# Notes on a minibinder for a SnoaL-like domain

## The target and its site

The target is a SnoaL-like domain-containing protein from Gammaproteobacteria; the sequence used may be one domain of it. The binder is a 67-residue helical minibinder.

Target sequence: MMRLAIILLFSLLTPGVASADYDDSLSADIQAFLDIYAEAYNRQDYDTLLSMWDQDYPHPIYMAEEIDPPMHGWQRIRAYFNPKPGFTVLDGIRNEYSEVRANYLTDDLAIATYRLRFDIKVKRQKALSSWDRVMAVFRRENGQWKLMAYTEAPMSPLTMVRKMLQEQVPDDFSDYIKVQKEAATPK

Starting design: DIIDFFKKVLTDKGLSSEEKIAALRAYSAEQSRRLAKSKDPEEGRFLAHLLSRLFGGSVEYLREQDQ

Predicted starting complex, target first:
Amino acid sequence: MMRLAIILLFSLLTPGVASADYDDSLSADIQAFLDIYAEAYNRQDYDTLLSMWDQDYPHPIYMAEEIDPPMHGWQRIRAYFNPKPGFTVLDGIRNEYSEVRANYLTDDLAIATYRLRFDIKVKRQKALSSWDRVMAVFRRENGQWKLMAYTEAPMSPLTMVRKMLQEQVPDDFSDYIKVQKEAATPK
Amino acid sequence: DIIDFFKKVLTDKGLSSEEKIAALRAYSAEQSRRLAKSKDPEEGRFLAHLLSRLFGGSVEYLREQDQ
């Protein structure tokens, strides 16, 4: 009796994570999509990355935190992911997605929020790490989820400065960049 | 390096908040002029975004420390 009550009470301590506000199964499916998407992004494999967007949808949206106005349409979004000839490739990028909370809008449309954590290395600057809150829309085509719209909501400038003074880039990021560059170099 | 300069100024115990803001403003203005001449427009856009957020956040941070 006492042990059953403790187990039930522990289960009640996590009701907000379980199912009241979002779909656990859908959230796991979107997380799996984002893991593959992150790996493509982190290799700078833009062909794979763009193939994970819904190419049959004519009005994609990408709201990156540093871009004003928001990017509408395939021409703008392809240029963002596949830079012009002569554009310098980032020294390294590592995106990680977590805390996916998704719901169906229809049987084949999903909306989700999640956290993007990223490390980046731009020329002549120290590497930096930061976070965005994301809201994104997905459509399922032939049993596969595809991106339709993506929005980054950065942390406040005050929060960013506090983290800059406290956080360091993870010490494995330099080695991560080296491994990624070696894997990308043909022999 | 932008981040190193902001960290150095914000942690300098020898500067008042007003002196820190003046130093960060002057640095941000100089870096913005250099970035406007950048050969890599995407890098320039990203670094200008970073400068803007770091300066605004630094002013708020210093005001908070003064309370």

The site centers on a target helix with a greasy face (P157, L158, M160, V161, M164, L165) broken by the charged R162. Beside it lie strand residues I120, V122 and L128, and loops carrying acidic E65 and E66, aromatic F87, and basic K123, R124 and K126. The binder meets this surface mainly with helix 1 and helix 3. Structures and outcomes alike are computed, from predicted complexes judged at the binding interface; nothing here was measured.

## Helix 1 against the target helix

The first variant, K7Q + T11R + K39P, was predicted to improve binding and became the incumbent. In helix 1, K7 had only rested against target M164; Q7 kept that contact and added side-chain hydrogen bonds to K126 and the M164 backbone. T11 had scarcely met L165, whereas R11 packed there, hydrogen-bonded to its backbone and formed a salt bridge with E167. Opposite charges probably helped at that spot. Position 39, in the loop before helix 3, had no steady target contact before or after, and the three edits' shares cannot be separated.

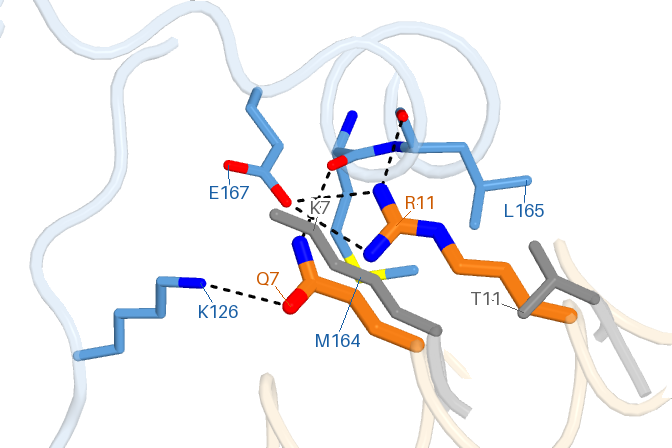
Close-up of K7Q and T11R near target residues K126, M164, L165 and E167, with the old side chains in gray, the new ones in orange and the target in blue. Here and below, any dashes link polar atoms that lie close in one sampled model; a bond that most other predictions lack is treated as absent in the text.

## The N-terminus and the glycine of helix 3

D1I + G57L came next, and the predicted effect was strongly negative, so the incumbent stayed. D1 had packed on Q125 and K126, its side chain hydrogen-bonding to the K126 backbone. G57, in helix 3, sat lightly against P157, L158 and V161. The variant's placement was too uncertain to read new contacts. Isoleucine cannot replace an acid's charge beside a lysine, and leucine adds bulk where glycine had none; either could have contributed.

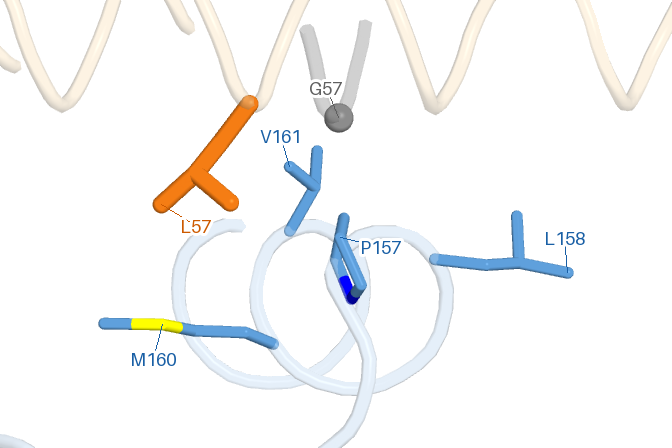
Close-up of G57L near target residues P157, L158, M160 and V161.

I3R + L10Y + G57M was likewise expected to reduce affinity severely, and was dropped. In the incumbent, I3 packed on K126, L128 and M164, and L10 on L165, both from helix 1. No reliable arrangement emerged for the variant. One plausible reason is that arginine put a positive charge among greasy residues and close to K126, though the other two edits may share the blame.

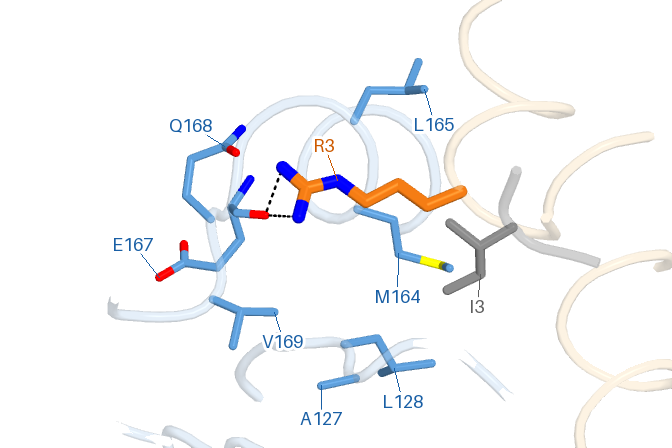
Close-up of I3R near target residues A127, L128, M164, L165, E167, Q168 and V169.

## The greasy stretch of helix 3

L54M + Y61F was predicted to be tolerated, with essentially no change, and the incumbent was kept. M54 held the same contacts as L54, with M160 and M164. F61 likewise kept Y61's neighbors L158, V161, R162 and L165. Both edits preserved greasy bulk, which probably explains the small effect; the tyrosine's hydroxyl had shown no hydrogen bond to the target.

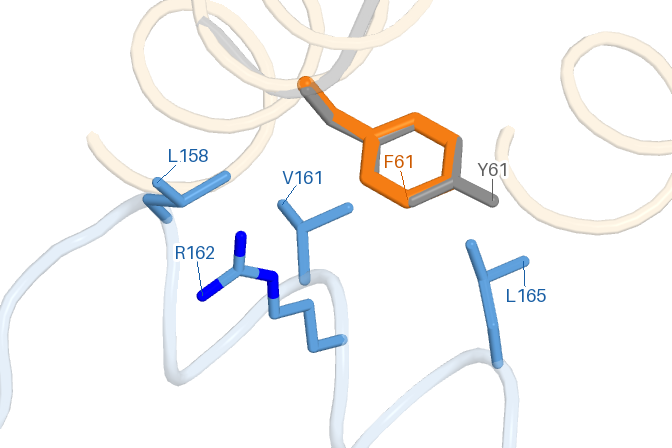
Close-up of Y61F near target residues L158, V161, R162 and L165.

With H49F + R53E + E60I, the modelled interface deteriorated, and the incumbent held. H49 had hydrogen-bonded to E65 and packed on E65 and E66; F49 kept the packing but, lacking a polar group, lost the bond. R53 had packed on P154, P157 and M160 while its side chain hydrogen-bonded to the M155 backbone; E53 retained only M160. I60 still met L158, as E60 had. R11 also lost its packing on L165. The lost contacts at 49 and 53 fit the decline without dividing it between them.

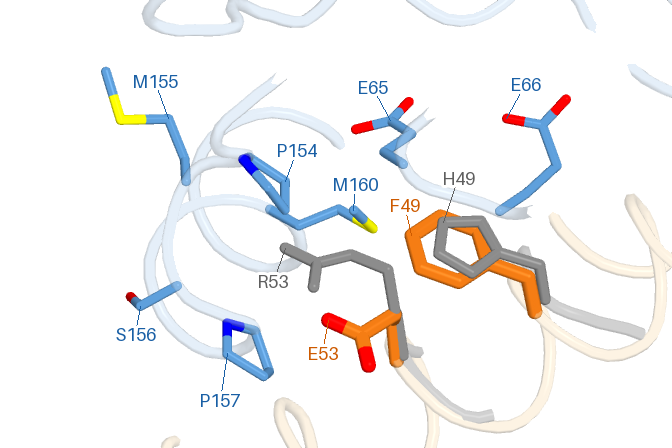
Close-up of R53E and H49F near target residues E65, E66, P154, M155, S156, P157 and M160.

L50F + R53E + L54F was predicted to be badly damaging, and was not carried forward. F50 kept L50's contact with L128 and added M160, while F54 still packed on M160 and M164. L47 even gained V122. E53 again lost the two prolines and the M155 backbone bond. That loss is a likely contributor, but the added aromatic bulk at 50 and 54 may also have cost something that the contacts do not show.

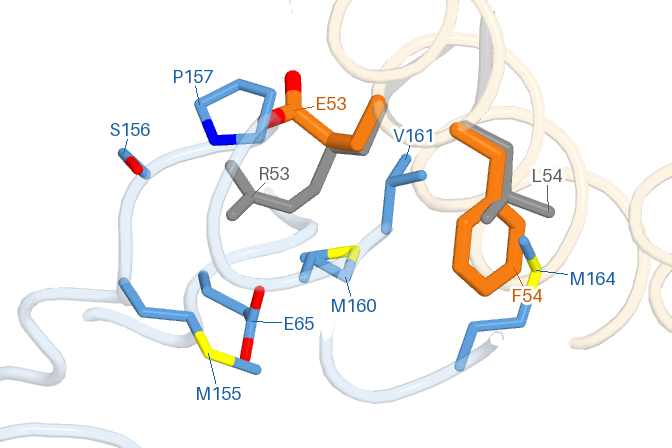
Close-up of R53E and L54F near target residues E65, M155, S156, P157, M160, V161 and M164.

D1N + R53Y + E60W was predicted to impair binding, leaving the incumbent in place. N1 traded the bond to the K126 backbone for one to the R124 backbone and packed only on Q125; its lost negative charge may matter beside K126. Y53 reproduced all of R53's listed contacts, and W60 still packed on L158. R45 also moved away from the like-charged R76, which might have been expected to help. The contacts at 53 and 60 therefore offer no explanation.

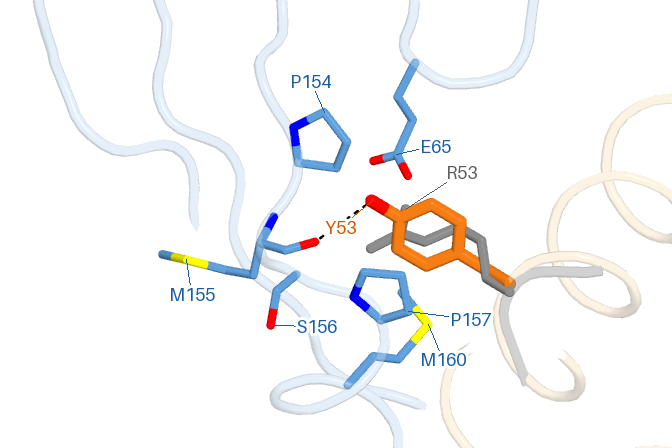
Close-up of R53Y near target residues E65, P154, M155, S156, P157 and M160.

I3M + R53Y was expected to reduce affinity greatly, so the incumbent remained. M3 kept L128 and M164 but lost K126, and Q7's hydrogen bond to K126 disappeared too. Y53 again matched R53's contacts and added S156. The weakened grip around K126 may be part of the answer, but it seems modest beside so large a predicted drop.

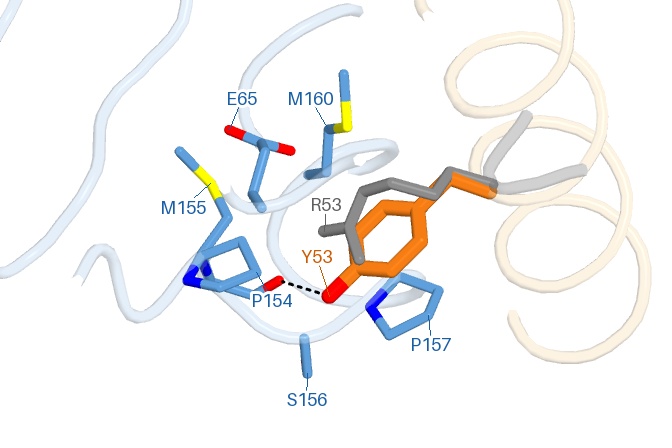
Close-up of R53Y, paired with I3M in this variant, near target residues E65, P154, M155, S156, P157 and M160.

D1K + L54H had a strongly negative predicted effect, and the incumbent stood. The edits replaced the acid beside K126 with a base and the leucine against M160 and M164 with a more polar ring. No trustworthy pose was available to show their new contacts. Like charges at one end and a polar group in a greasy patch at the other are both reasonable suspects.

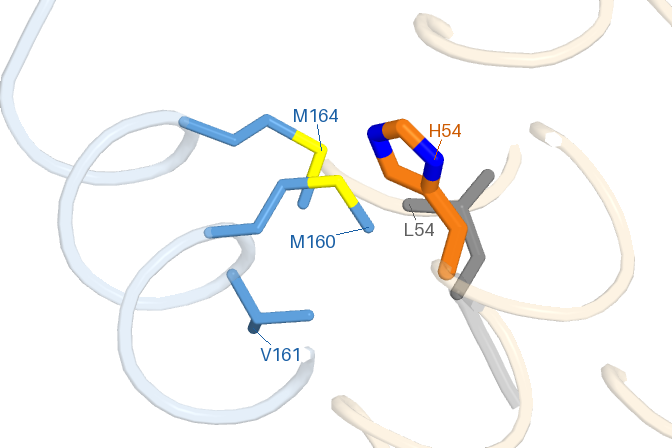
Close-up of L54H near target residues M160, V161 and M164.

R45K + G57A + E64A was also predicted to be severely damaging, and was set aside. R45 had sat near R76, a like-charged neighbor that lysine would not relieve. E64, near the end of helix 3, had formed a salt bridge with R162 that alanine cannot make. A57 was the smallest possible addition of a side chain at the glycine. The predicted placement was unreliable, so the loss of the salt bridge is only a candidate cause.

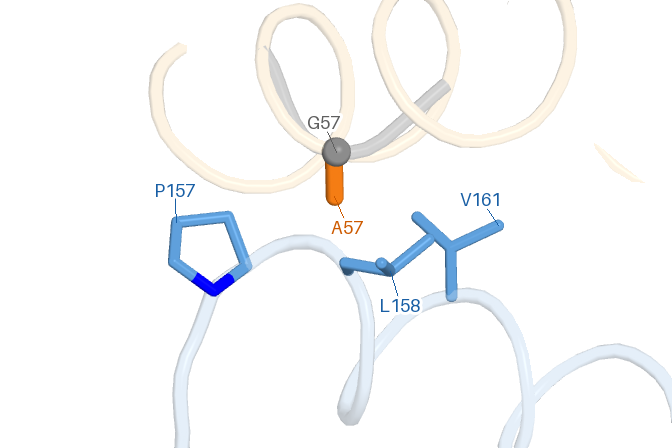
Close-up of G57A, with the variant laid onto the earlier design's pose, near target residues P157, L158 and V161.

R53W + G57E brought another large predicted loss, and the incumbent was retained. Tryptophan replaced the arginine that bonded to the M155 backbone, and glutamate put both size and charge at the glycine facing P157, L158 and V161. With no dependable pose, the contacts cannot say which mattered more; a charge facing that greasy surface is a plausible problem.

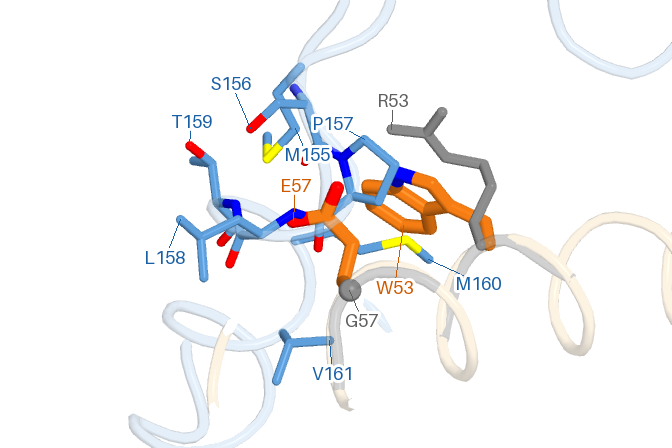
Close-up of R53W and G57E, with the variant laid onto the earlier design's pose, near target residues M155, S156, P157, L158, T159, M160 and V161.

## The 40s loop and the acidic edge

L10K + D40E was predicted to be strongly damaging, and was not adopted. K10 still touched L165, and E40, in the loop before helix 3, still packed on F87 as D40 had. But F6 and Q7 both lost M164, and Q7 lost its bond to K126. A charged lysine in place of leucine probably suited this greasy part of helix 1 poorly.

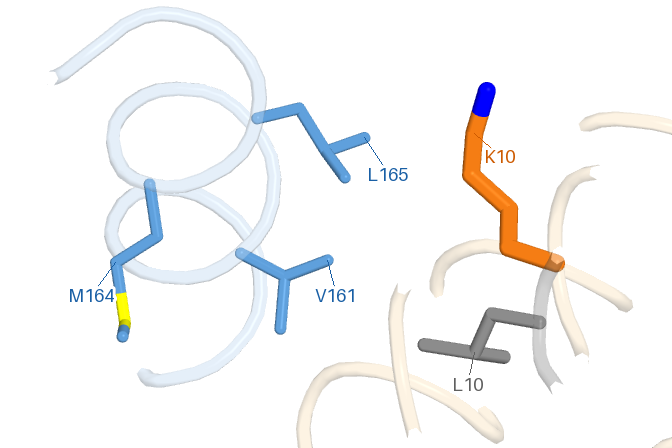
Close-up of L10K near target residues V161, M164 and L165.

D40N + H49Y was predicted to be advantageous, and replaced the incumbent. N40 kept D40's packing on F87 and added a side-chain hydrogen bond to its backbone. Y49 kept H49's bond to E65 and its packing on E65 and E66, and gained a bond to the E65 backbone. An aromatic ring with a polar hydroxyl seems to suit this edge, though the two edits share the credit.

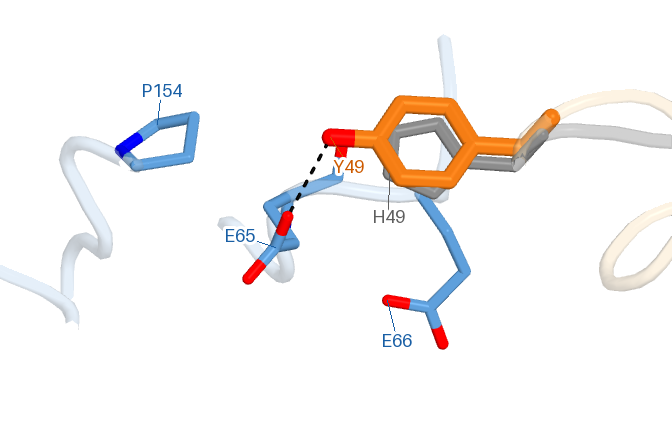
Close-up of H49Y near target residues E65, E66 and P154.

D1R + E43Q + R53Y, built on this new incumbent, was expected to reduce affinity sharply, and went no further. R1 lost D1's contacts with K126 and came close to the like-charged R124, a probable cost, despite backbone hydrogen bonds to R124 and Q125. Q43 made only light contacts, as E43 had. Y53 kept the M155 backbone bond but lost P154.

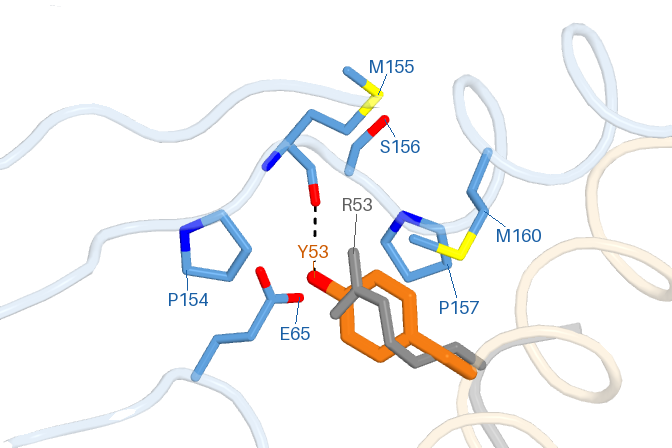
Close-up of R53Y, in the variant with D1R and E43Q, near target residues E65, P154, M155, S156, P157 and M160.

## Both helices at the greasy face

F6V + G57L was predicted to impair binding severely, and the incumbent was unchanged. F6 had packed on M164 from helix 1; valine is smaller and would be expected to fill less space there. Leucine again occupied the glycine position. The pose was too uncertain to separate the two.

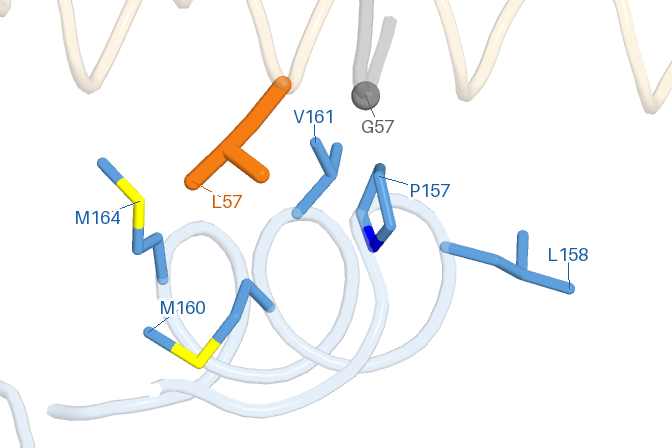
Close-up of G57L, paired with F6V in this variant, near target residues P157, L158, M160, V161 and M164.

With Y49H + E64W, the modelled interface deteriorated, and the incumbent stayed. H49 kept the bond to E65 and the packing on E65 and E66, but lost the E65 backbone bond. W64 exchanged the salt bridge with R162 for packing on L158, and R45 gained contact with I67. Losing two polar interactions probably outweighed the added packing.

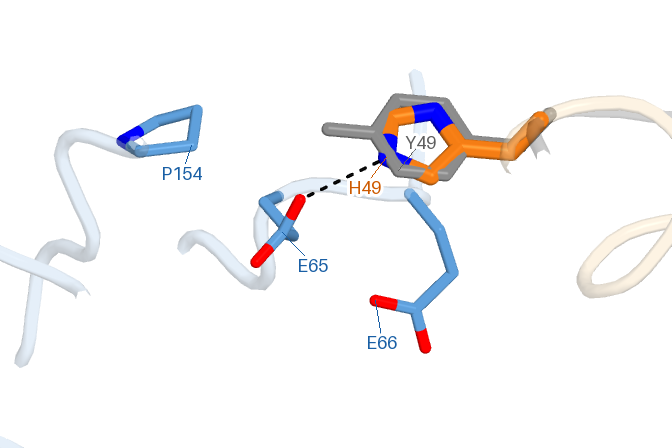
Close-up of Y49H near target residues E65, E66 and P154.

I2T + E43K was predicted to be roughly neutral, and the incumbent was kept. The pose shifted: T2 bonded to A127 and packed on L128 instead of using its backbone to bond to Q125, while K43 packed on L90. I3 gained S129 and V169, and Q31 gained K126, but D1 lost its contacts with Q125 and K126. These gains and losses may have offset one another.

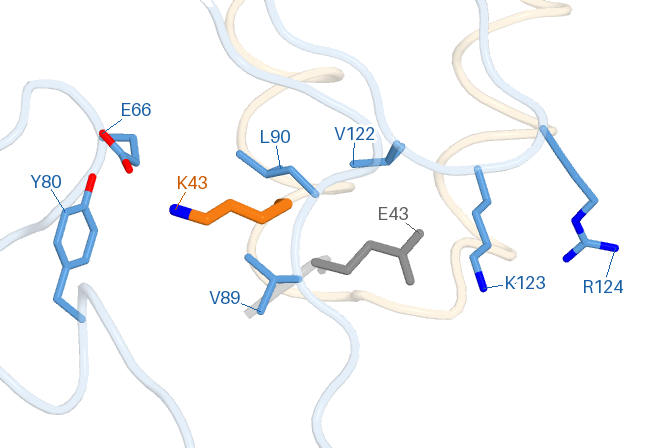
Close-up of E43K near target residues E66, Y80, V89, L90, V122, K123 and R124.

The overall best was therefore the start plus K7Q, T11R, K39P, D40N and H49Y, with a large predicted improvement over the starting design.

Final design: DIIDFFQKVLRDKGLSSEEKIAALRAYSAEQSRRLAKSPNPEEGRFLAYLLSRLFGGSVEYLREQDQ

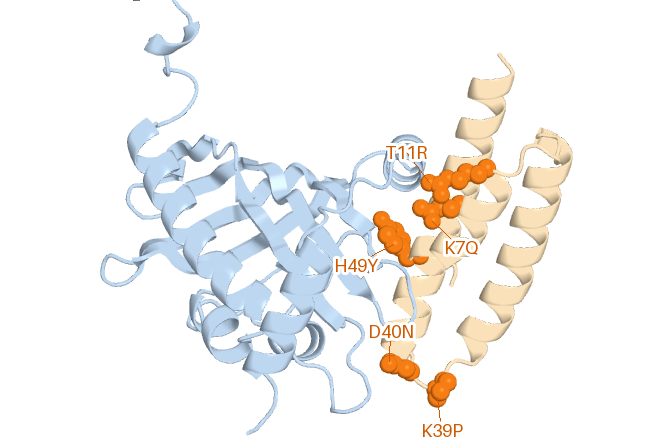
The whole final complex, with the target in pale blue, the binder in pale orange and the side chains that differ from the start as orange spheres.

## What this target wants from a binder

The predictions favor a greasy core at I3, F6, L10, L54 and Y61, facing L128 and the target helix from L158 to L165. Position 54 appears to accept methionine, and 61 phenylalanine. Charge at 3 or 10 is best avoided, although those edits were never tested alone.

Around that core, polar groups should match their neighbors: an acid at 1 beside K126, glutamine at 7, arginine at 11 for E167, asparagine at 40 for the F87 backbone, tyrosine at 49 for E65, and glutamate at 64 for R162. Arginine at 53 also looks worth keeping: glutamate, tyrosine and tryptophan all appeared only in losing variants, even where tyrosine kept most contacts. Every replacement of G57, from alanine to glutamate, came with a large predicted loss. Because other edits were always present, leaving that glycine alone is a cautious preference, not an isolated finding.